# Designing a minibinder against a DUF433 domain-containing protein

The target was a DUF433 domain-containing protein from an unclassified Scytonema.

Target sequence: MKKIIKVTSQGISLDQFIIWAVAEKIGILNQPVDDPAFLGITYRSGASGMRVPVLQGTGLRVQTVVIANQQWGLSVPQIADEYNLSENQVHEALAFYVAHSQEIDRAIAAEQAFESHHV

Starting binder sequence: SDRDRDRDRDRDRDRERRFRSILRLAQRLAREARRAGTLPPKVAAELAAVQQRDERRRRAGGDEPWTARRRFELDESAADLIDIIEAIEEAQ

Folding the sequences together gives this model.
């Protein structure tokens, strides 16, 4: 952390703690590290610089598969047919979700919040 | 089944409607950002790529059957557009 945290005579200010927490989270989100347990998943940077996991070779985002499964209620074979994927690719995206659920859930929630606010 | 076929048509129409709505918003925000001098060149290029894919698809005609490739392209483009809009808003 390059920011100097100044502690008041009474303790760390709430603003300093929030700034530190946001900077740490941005640093984690900016790490383009593939998970070696999921060779078929890689990260791509979008226009905003946000890193998102995609099925390698296709560019389809893992959260797209998760939404199709959880919100549209499609089965693995149906998702494979929907996007011309192998069932193994769909299984890997869903397994990646289980291992990275907090990351993917936040991305889905952010997209839904965007749509309800702007569209 | 007939129910499955109806659900497929509904998803495809929602997919198209969603894409069009987001594209129009992205185009409007990009025009405003361009006038204000705040549109990053990388973001402009990514929006142009989405627009070019859409134009090619529209020139091919609107009566083509729904394919997995079309579904993929519309869903991926909508996601790209949302990210583009966020990049425009962050640059303002």
């Amino acid at each position: 952390m390059k920011k100097i945290i100044k502690v008041t005579s009474q303790g760390i200010s709430l603003d300093q703690f929030i700034i530190w927490a946001v900077a740490e989270k941005i640093g984690i989100l900016n790490q383009p590290v593939d998970d070696p347990a999921f060779l078929g998943i890689t990260y791509r940077s979008g226009a905003s610089g946000m890193r998102v996991p995609v099925l390698q070779g296709t560019g389809l985002r893992v959260q797209t598969v998760v939404i199709a499964n959880q919100q549209w209620g499609l089965s693995v074979p149906q998702i494979a047919d929907e996007y011309n994927l192998s069932e193994n690719q769909v299984h890997e995206a869903l397994a990646f979700y289980v291992a990275h659920s907090q990351e993917i859930d936040r991305a889905i929630a952010a997209e839904q919040a965007f749509e309800s606010h702007h569209v | 089944s007939d129910r499955d076929r109806d659900r497929d048509r509904d998803r495809d129409r929602d997919r198209e409607r969603r894409f069009r709505s987001i594209l129009r918003l992205a185009q409007r925000l990009a025009r405003e950002a361009r006038r204000a001098g705040t549109l990053p060149p990388k973001v402009a290029a990514e929006l142009a790529a989405v627009q070019q894919r859409d134009e090619r698809r529209r020139r091919a005609g609107g009566d083509e059957p729904w394919t997995a490739r079309r579904r993929f392209e519309l869903d991926e483009s909508a996601a790209d557009l949302i990210d583009i809009i966020e990049a425009i808003e962050e640059a303002q």

Every structure and binding outcome described here was predicted by computer, and none was measured.

## 1. D to Y at position 80

Binder D80, on helix 3, had no consistent partner on the target. Replacing it with tyrosine was predicted to impair binding severely, so the starting design remained the baseline. The ring only grazed target A47, which did little to explain the loss.

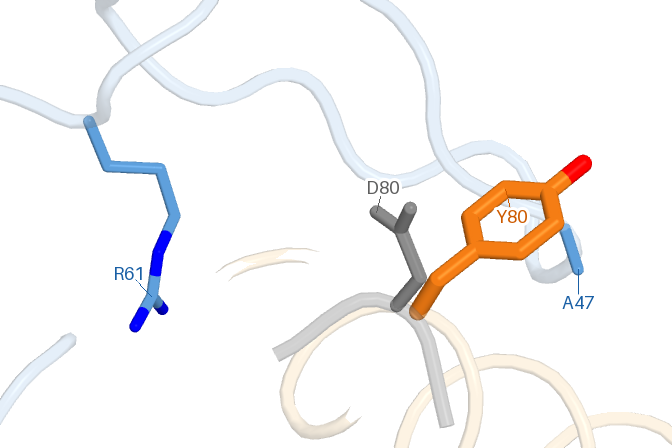
D to Y at position 80, with the old side chain in gray, the new one in orange, and target A47 and R61 in blue. Dashes in these pictures mark polar contacts in a single prediction; the text goes by what most predictions agree on, which may be fewer bonds.

## 2. A to S at position 68

Binder A68, on helix 3, rested against target Y83 and N84. Serine was predicted to improve binding, and this variant became the baseline. S68 kept the same partners. A small polar side chain may have suited these polar neighbors, although no new hydrogen bond appeared.

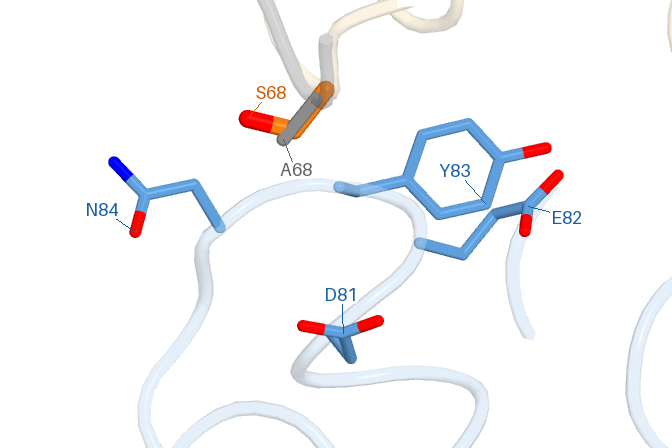
A to S at position 68, beside target D81, E82, Y83 and N84.

## 3. S to N at position 21

Binder S21, on helix 1, just brushed target V119. Asparagine left predicted binding essentially unchanged and was not kept. It made the same faint contact, suggesting a position at the margin of the interface.

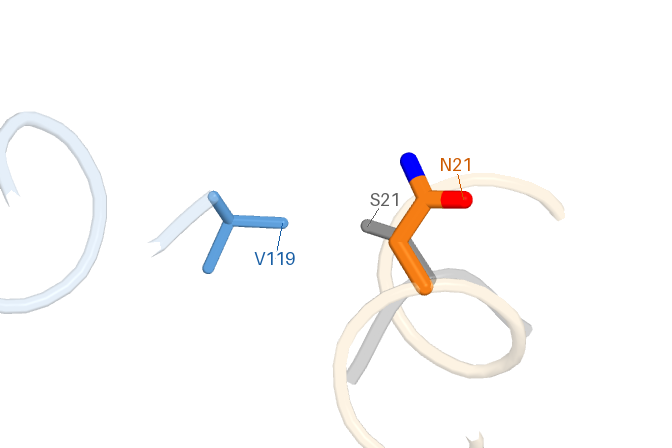
S to N at position 21, with target V119.

## 4. E to M at position 89

Binder E89, near the end of helix 3, made no persistent contact with the target. Methionine brought a large predicted loss. It lay against target V7, while binder S68, R71 and D75 gained interactions with target D81, E82 and Y83, respectively. These added contacts did not account for the result.

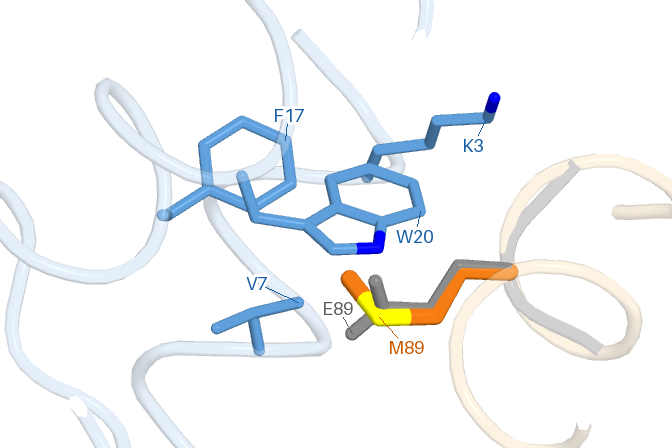
E to M at position 89, with the old binder overlaid on the new pose and target K3, V7, F17 and W20 drawn.

## 5. R to F at position 11

Binder R11, on helix 1, lay against target W72 and L74 and formed a salt bridge with target E82. The phenylalanine variant was much less likely to bind, by the model. F11 only skimmed W72 and lost the other partners. Arginine offers a long, flexible stem with a charged tip, and a rigid ring probably could not follow the same path.

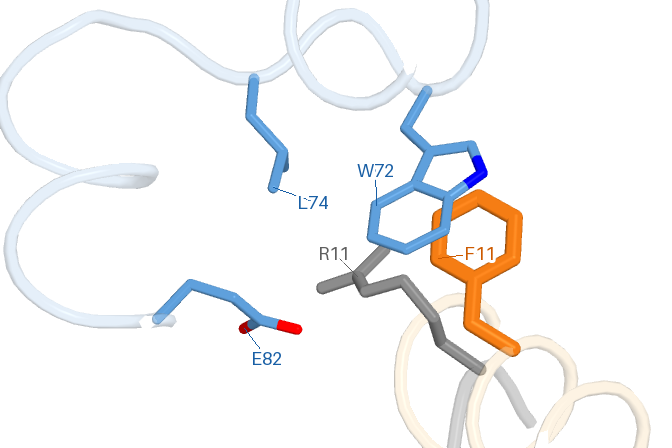
R to F at position 11, near target W72, L74 and E82.

## 6. E to I at position 89

Binder E89, without a regular target partner, was changed to isoleucine. The edit was expected to hurt binding badly. The model could not place the binder reliably, leaving no contacts to interpret. Since methionine had also fared poorly, this position may have preferred a polar side chain to a hydrophobic one.

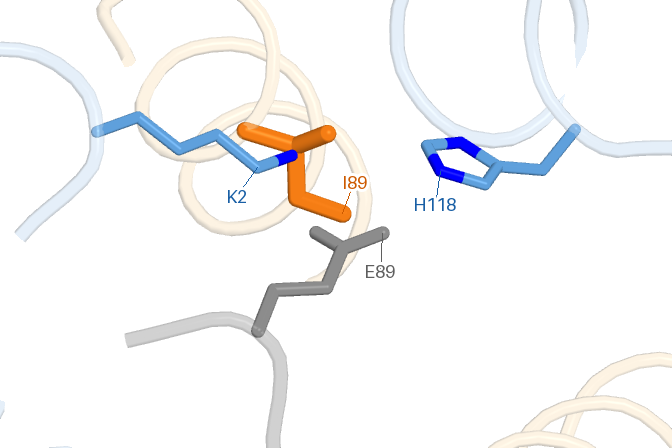
E to I at position 89, with the variant overlaid on the baseline pose near target K2 and H118.

## 7. I to V at position 85 and E to V at position 86

On binder helix 3, I85 touched target F114 and E86 touched target S48. Valine at both positions gave a predicted gain, and this variant, which also carried S68, became the baseline.

V85 held on to F114, V86 reached both S48 and F114, and binder I82 gained contact with target E115. A more continuous hydrophobic surface around the F114 ring was a plausible reason, but neither edit was tested alone.

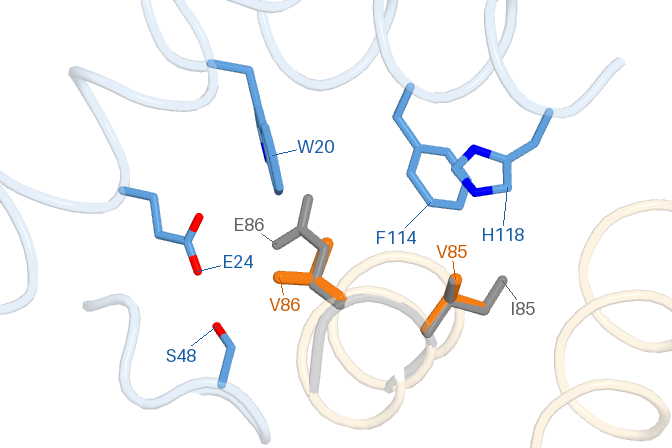
I to V at position 85 and E to V at position 86, among target W20, E24, S48, F114 and H118.

## 8. V to Q at position 86 and A to S at position 87

Binder V86 sat against target S48 and F114, and binder A87 against target A47 and S48. Together, the polar replacements were predicted to impair binding.

Q86 retained only F114, while S87 touched A47 and hydrogen-bonded to the S48 backbone. Binder L25 and I82 lost contact with target F114 and E115, respectively. The new hydrogen bond apparently did not make up for looser packing, though the effects of the edits could not be separated.

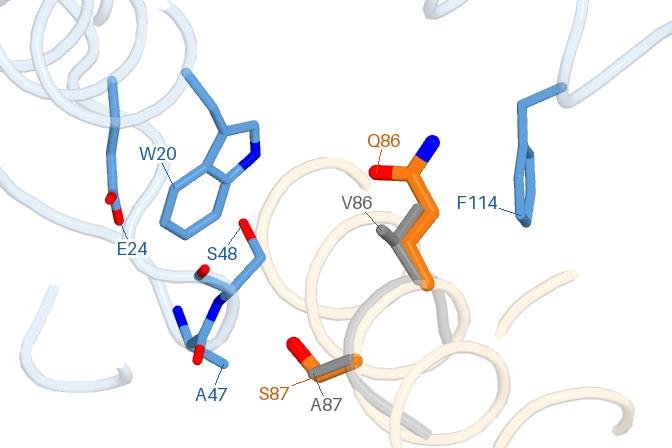
V to Q at position 86 and A to S at position 87, among target W20, E24, A47, S48 and F114.

## 9. E to D at position 76

Binder E76, on helix 3, formed salt bridges with target R44 and R61, lay along target L60 and R61, and hydrogen-bonded to target T64. Shortening it to aspartate caused a large predicted loss. Of those interactions, only the R44 salt bridge survived. The charge was unchanged, so the extra reach of glutamate probably mattered.

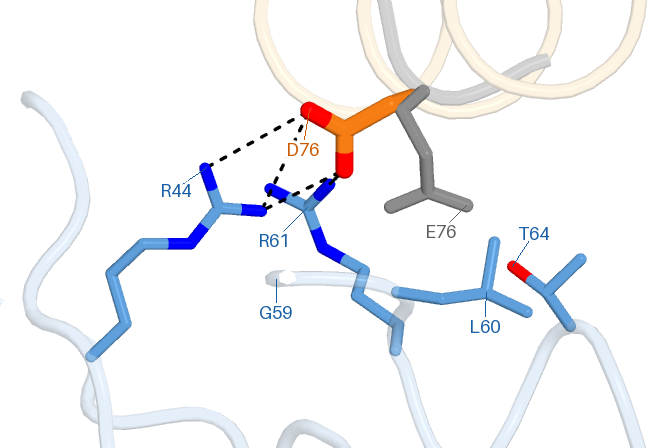
E to D at position 76, with target R44, G59, L60, R61 and T64.

## 10. L to F at position 29 and F to A at position 72

Binder L29, on helix 1, had no lasting target contact, while F72, on helix 3, leaned on target T58 and L60. The combined edits were predicted to be neutral and were not kept.

F29 met target H118, A72 only grazed target L60 and Y83, and binder E46 lost its hydrogen bond to the target A47 backbone. Either the changes offset each other or none mattered much.

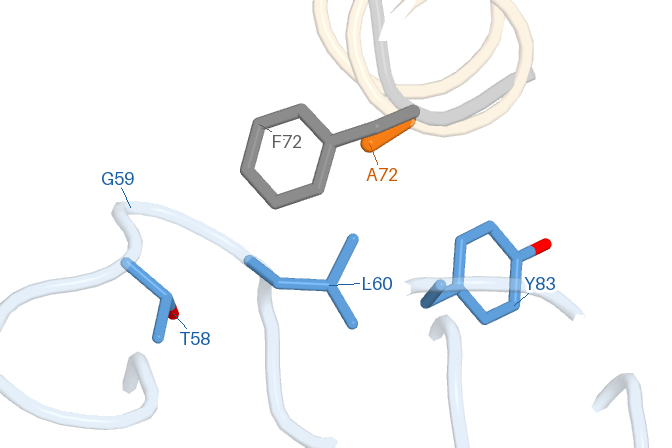
F to A at position 72, near target T58, G59, L60 and Y83.

## 11. L to F at position 29

This variant changed only binder L29, which lacked a firm partner. Predicted binding stayed about level, and the baseline stood. Again F29 met target H118 and binder E46 lost its hydrogen bond, while binder I22 now touched target E115. With no evident benefit from F29 alone, removing the F72 ring in the previous variant had probably cost little.

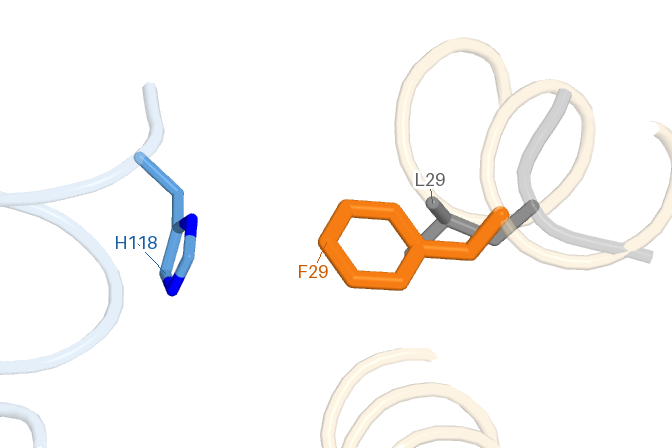
L to F at position 29, with target H118.

## 12. R to N at position 11 and D to M at position 83

In this baseline, binder R11 rested on target W72 and L74. Binder D83, on helix 3, nestled against the target loop of G46, A47 and S48, hydrogen-bonding to the A47 and S48 backbone and the S48 side chain.

The variant was far less likely to bind, by the model, and no dependable bound arrangement emerged. Methionine could not supply the hydrogen bonding of aspartate, and asparagine lacked the reach of arginine, so either edit could have been responsible.

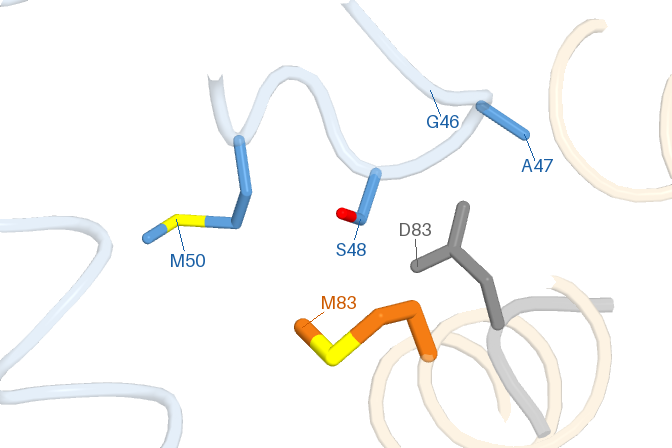
D to M at position 83, with target G46, A47, S48 and M50.

## 13. S to R at position 21 and A to L at position 79

Binder S21 now had no regular partner, and A79, on helix 3, touched target R61. Enlarging both was expected neither to help nor to hurt, and the edits were set aside.

R21 brushed target E115, while L79 contacted target R61, Q63 and E111. However, binder I82 lost target E111 and E115, so the variant may simply have traded one patch of contact for another.

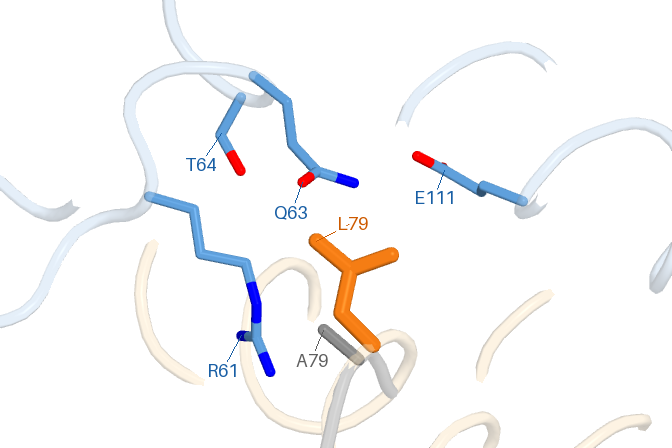
A to L at position 79, among target R61, Q63, T64 and E111.

## 14. F to R at position 72 and E to A at position 90

Binder F72 lay on target T58 and L60, and binder E90 sat near target E24, another negative charge. The edits made no appreciable difference to predicted binding and were not carried forward.

R72 preserved the packing and hydrogen-bonded to the backbone of target Y83 and N84, while A90 removed the like-charge pairing. Both changes looked chemically reasonable, and the contacts did not reveal why no gain followed.

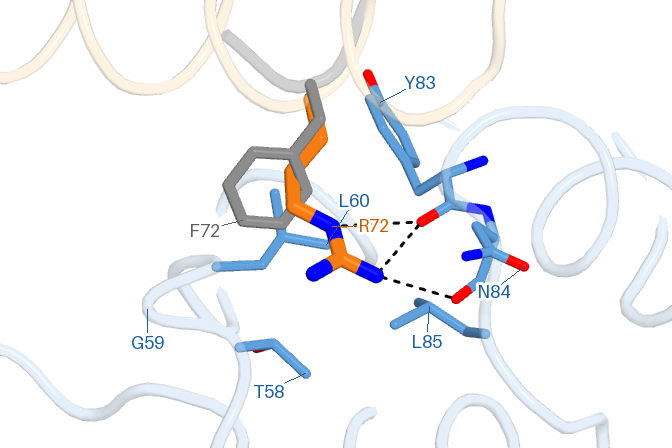
F to R at position 72, with target T58, G59, L60, Y83, N84 and L85.

## 15. D to H at position 83

Binder D83 held the target loop from G46 to S48 through close packing and hydrogen bonds. Histidine was predicted to impair binding sharply. H83 touched only target M50, and binder E46 and V86 also lost interactions with the loop. A compact carboxylate accepts hydrogen bonds well from backbone amides and serine, and the bulkier ring probably could not take its place.

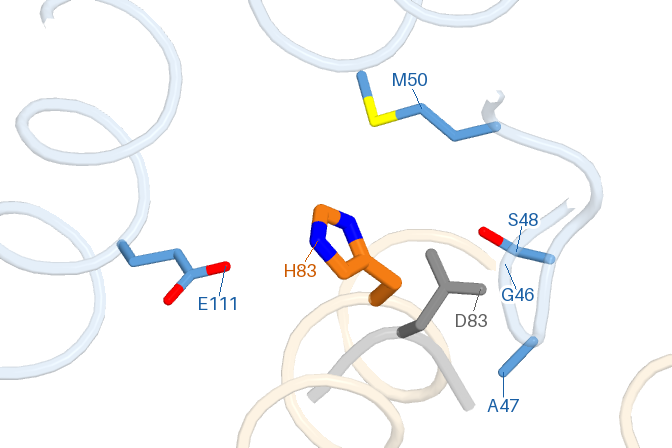
D to H at position 83, beside target G46, A47, S48, M50 and E111.

## 16. D to L at position 75

Binder D75, on helix 3, hydrogen-bonded to target Y83. Leucine produced a large predicted loss. The binder shifted, with L75 against target T64, I67 and W72, and binder R11 separated from target W72 and L74. Exchanging a directional hydrogen bond for hydrophobic contact may have drawn the binder into a poorer position.

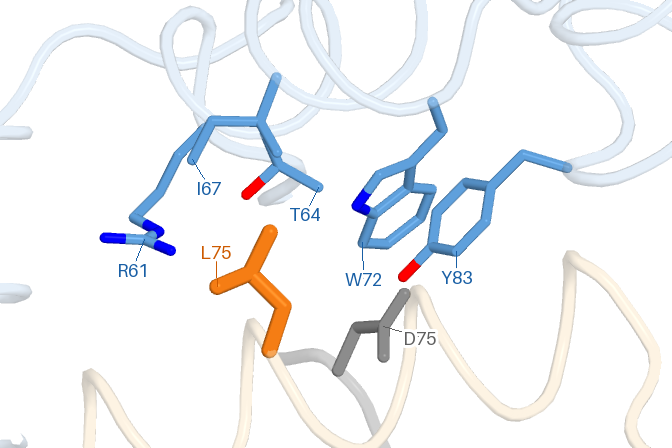
D to L at position 75, with target R61, T64, I67, W72 and Y83.

## 17. R to N at position 11

Here asparagine alone replaced binder R11, the partner of target W72 and L74. The edit was expected to hurt binding greatly. N11 found no stable partner, probably being too short, and binder F72 lost target T58. This edit could therefore have explained the loss in variant 12, leaving the effect of M83 unresolved.

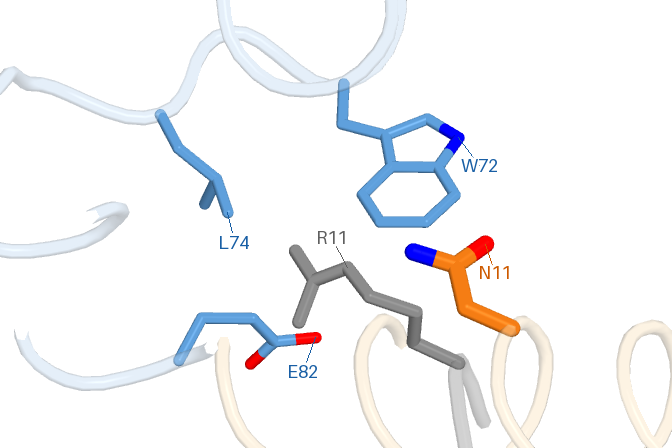
R to N at position 11, near target W72, L74 and E82.

## 18. A to P at position 87

Binder A87 fitted against target A47 and S48. With proline there, the design was much less likely to bind, by the model, and could not be positioned on the target with confidence. Proline lacks the backbone amide hydrogen that a helix relies on, so it may have distorted helix 3 beside the target loop.

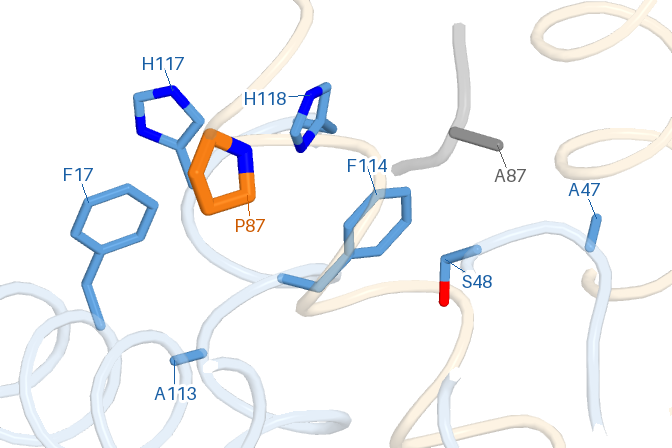
A to P at position 87, with the variant overlaid on the baseline pose among target F17, A47, S48, A113, F114, H117 and H118.

## 19. R to A at position 11

Binder R11, still against target W72 and L74, was changed to alanine. The predicted loss was large. A11 did not engage the target, and binder S68, F72 and I82 lost target N84, T58 and E115, respectively. Together with the phenylalanine and asparagine results, this suggested that the length and shape of arginine helped seat the binder.

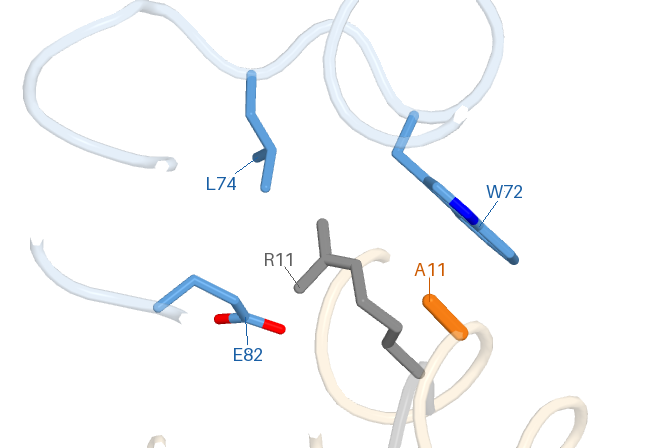
R to A at position 11, with target W72, L74 and E82.

## The final design

The best design was variant 7, which carried A to S at position 68, I to V at position 85 and E to V at position 86. By the model, it was far more likely to bind than the starting design, and its interface was predicted with confidence.

Final binder sequence: SDRDRDRDRDRDRDRERRFRSILRLAQRLAREARRAGTLPPKVAAELAAVQQRDERRRRAGGDEPWTSRRRFELDESAADLIDIVVAIEEAQ

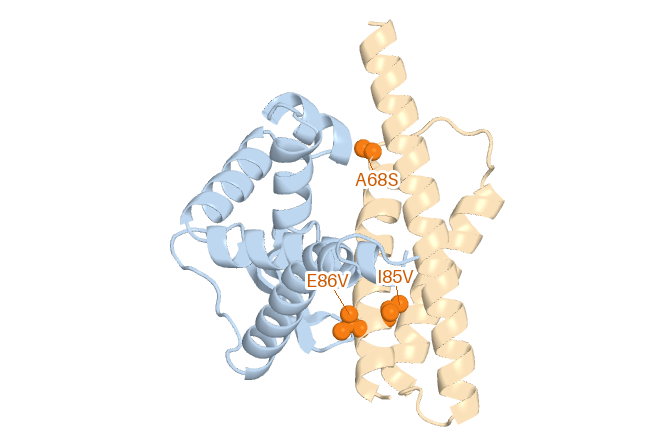
The final complex, with the target in pale blue, the binder in pale orange, and side chains that differ from the start as orange spheres.

## What this target wants from a binder

The predictions favored precisely placed acidic side chains on binder helix 3: a long glutamate at 76 for target R44, R61 and T64, aspartate at 75 for target Y83, and aspartate at 83 for the target loop from G46 to S48. On helix 1, they favored arginine at 11 against target W72 and L74.

Around these anchors, the model preferred serine at binder position 68, valines together at 85 and 86 against target F114, and alanine at 87. Positions 21, 29, 72, 79 and 90 tolerated the edits tried, some only in pairs, without a predicted gain.

The predictions argued against shortening the anchors, making them hydrophobic or aromatic, making 86 and 87 both polar, or placing proline at 87. They also favored keeping binder D80 and E89. Although these seemed idle at first, in the final model D80 formed a salt bridge with target R44 and E89 hydrogen-bonded to target H118.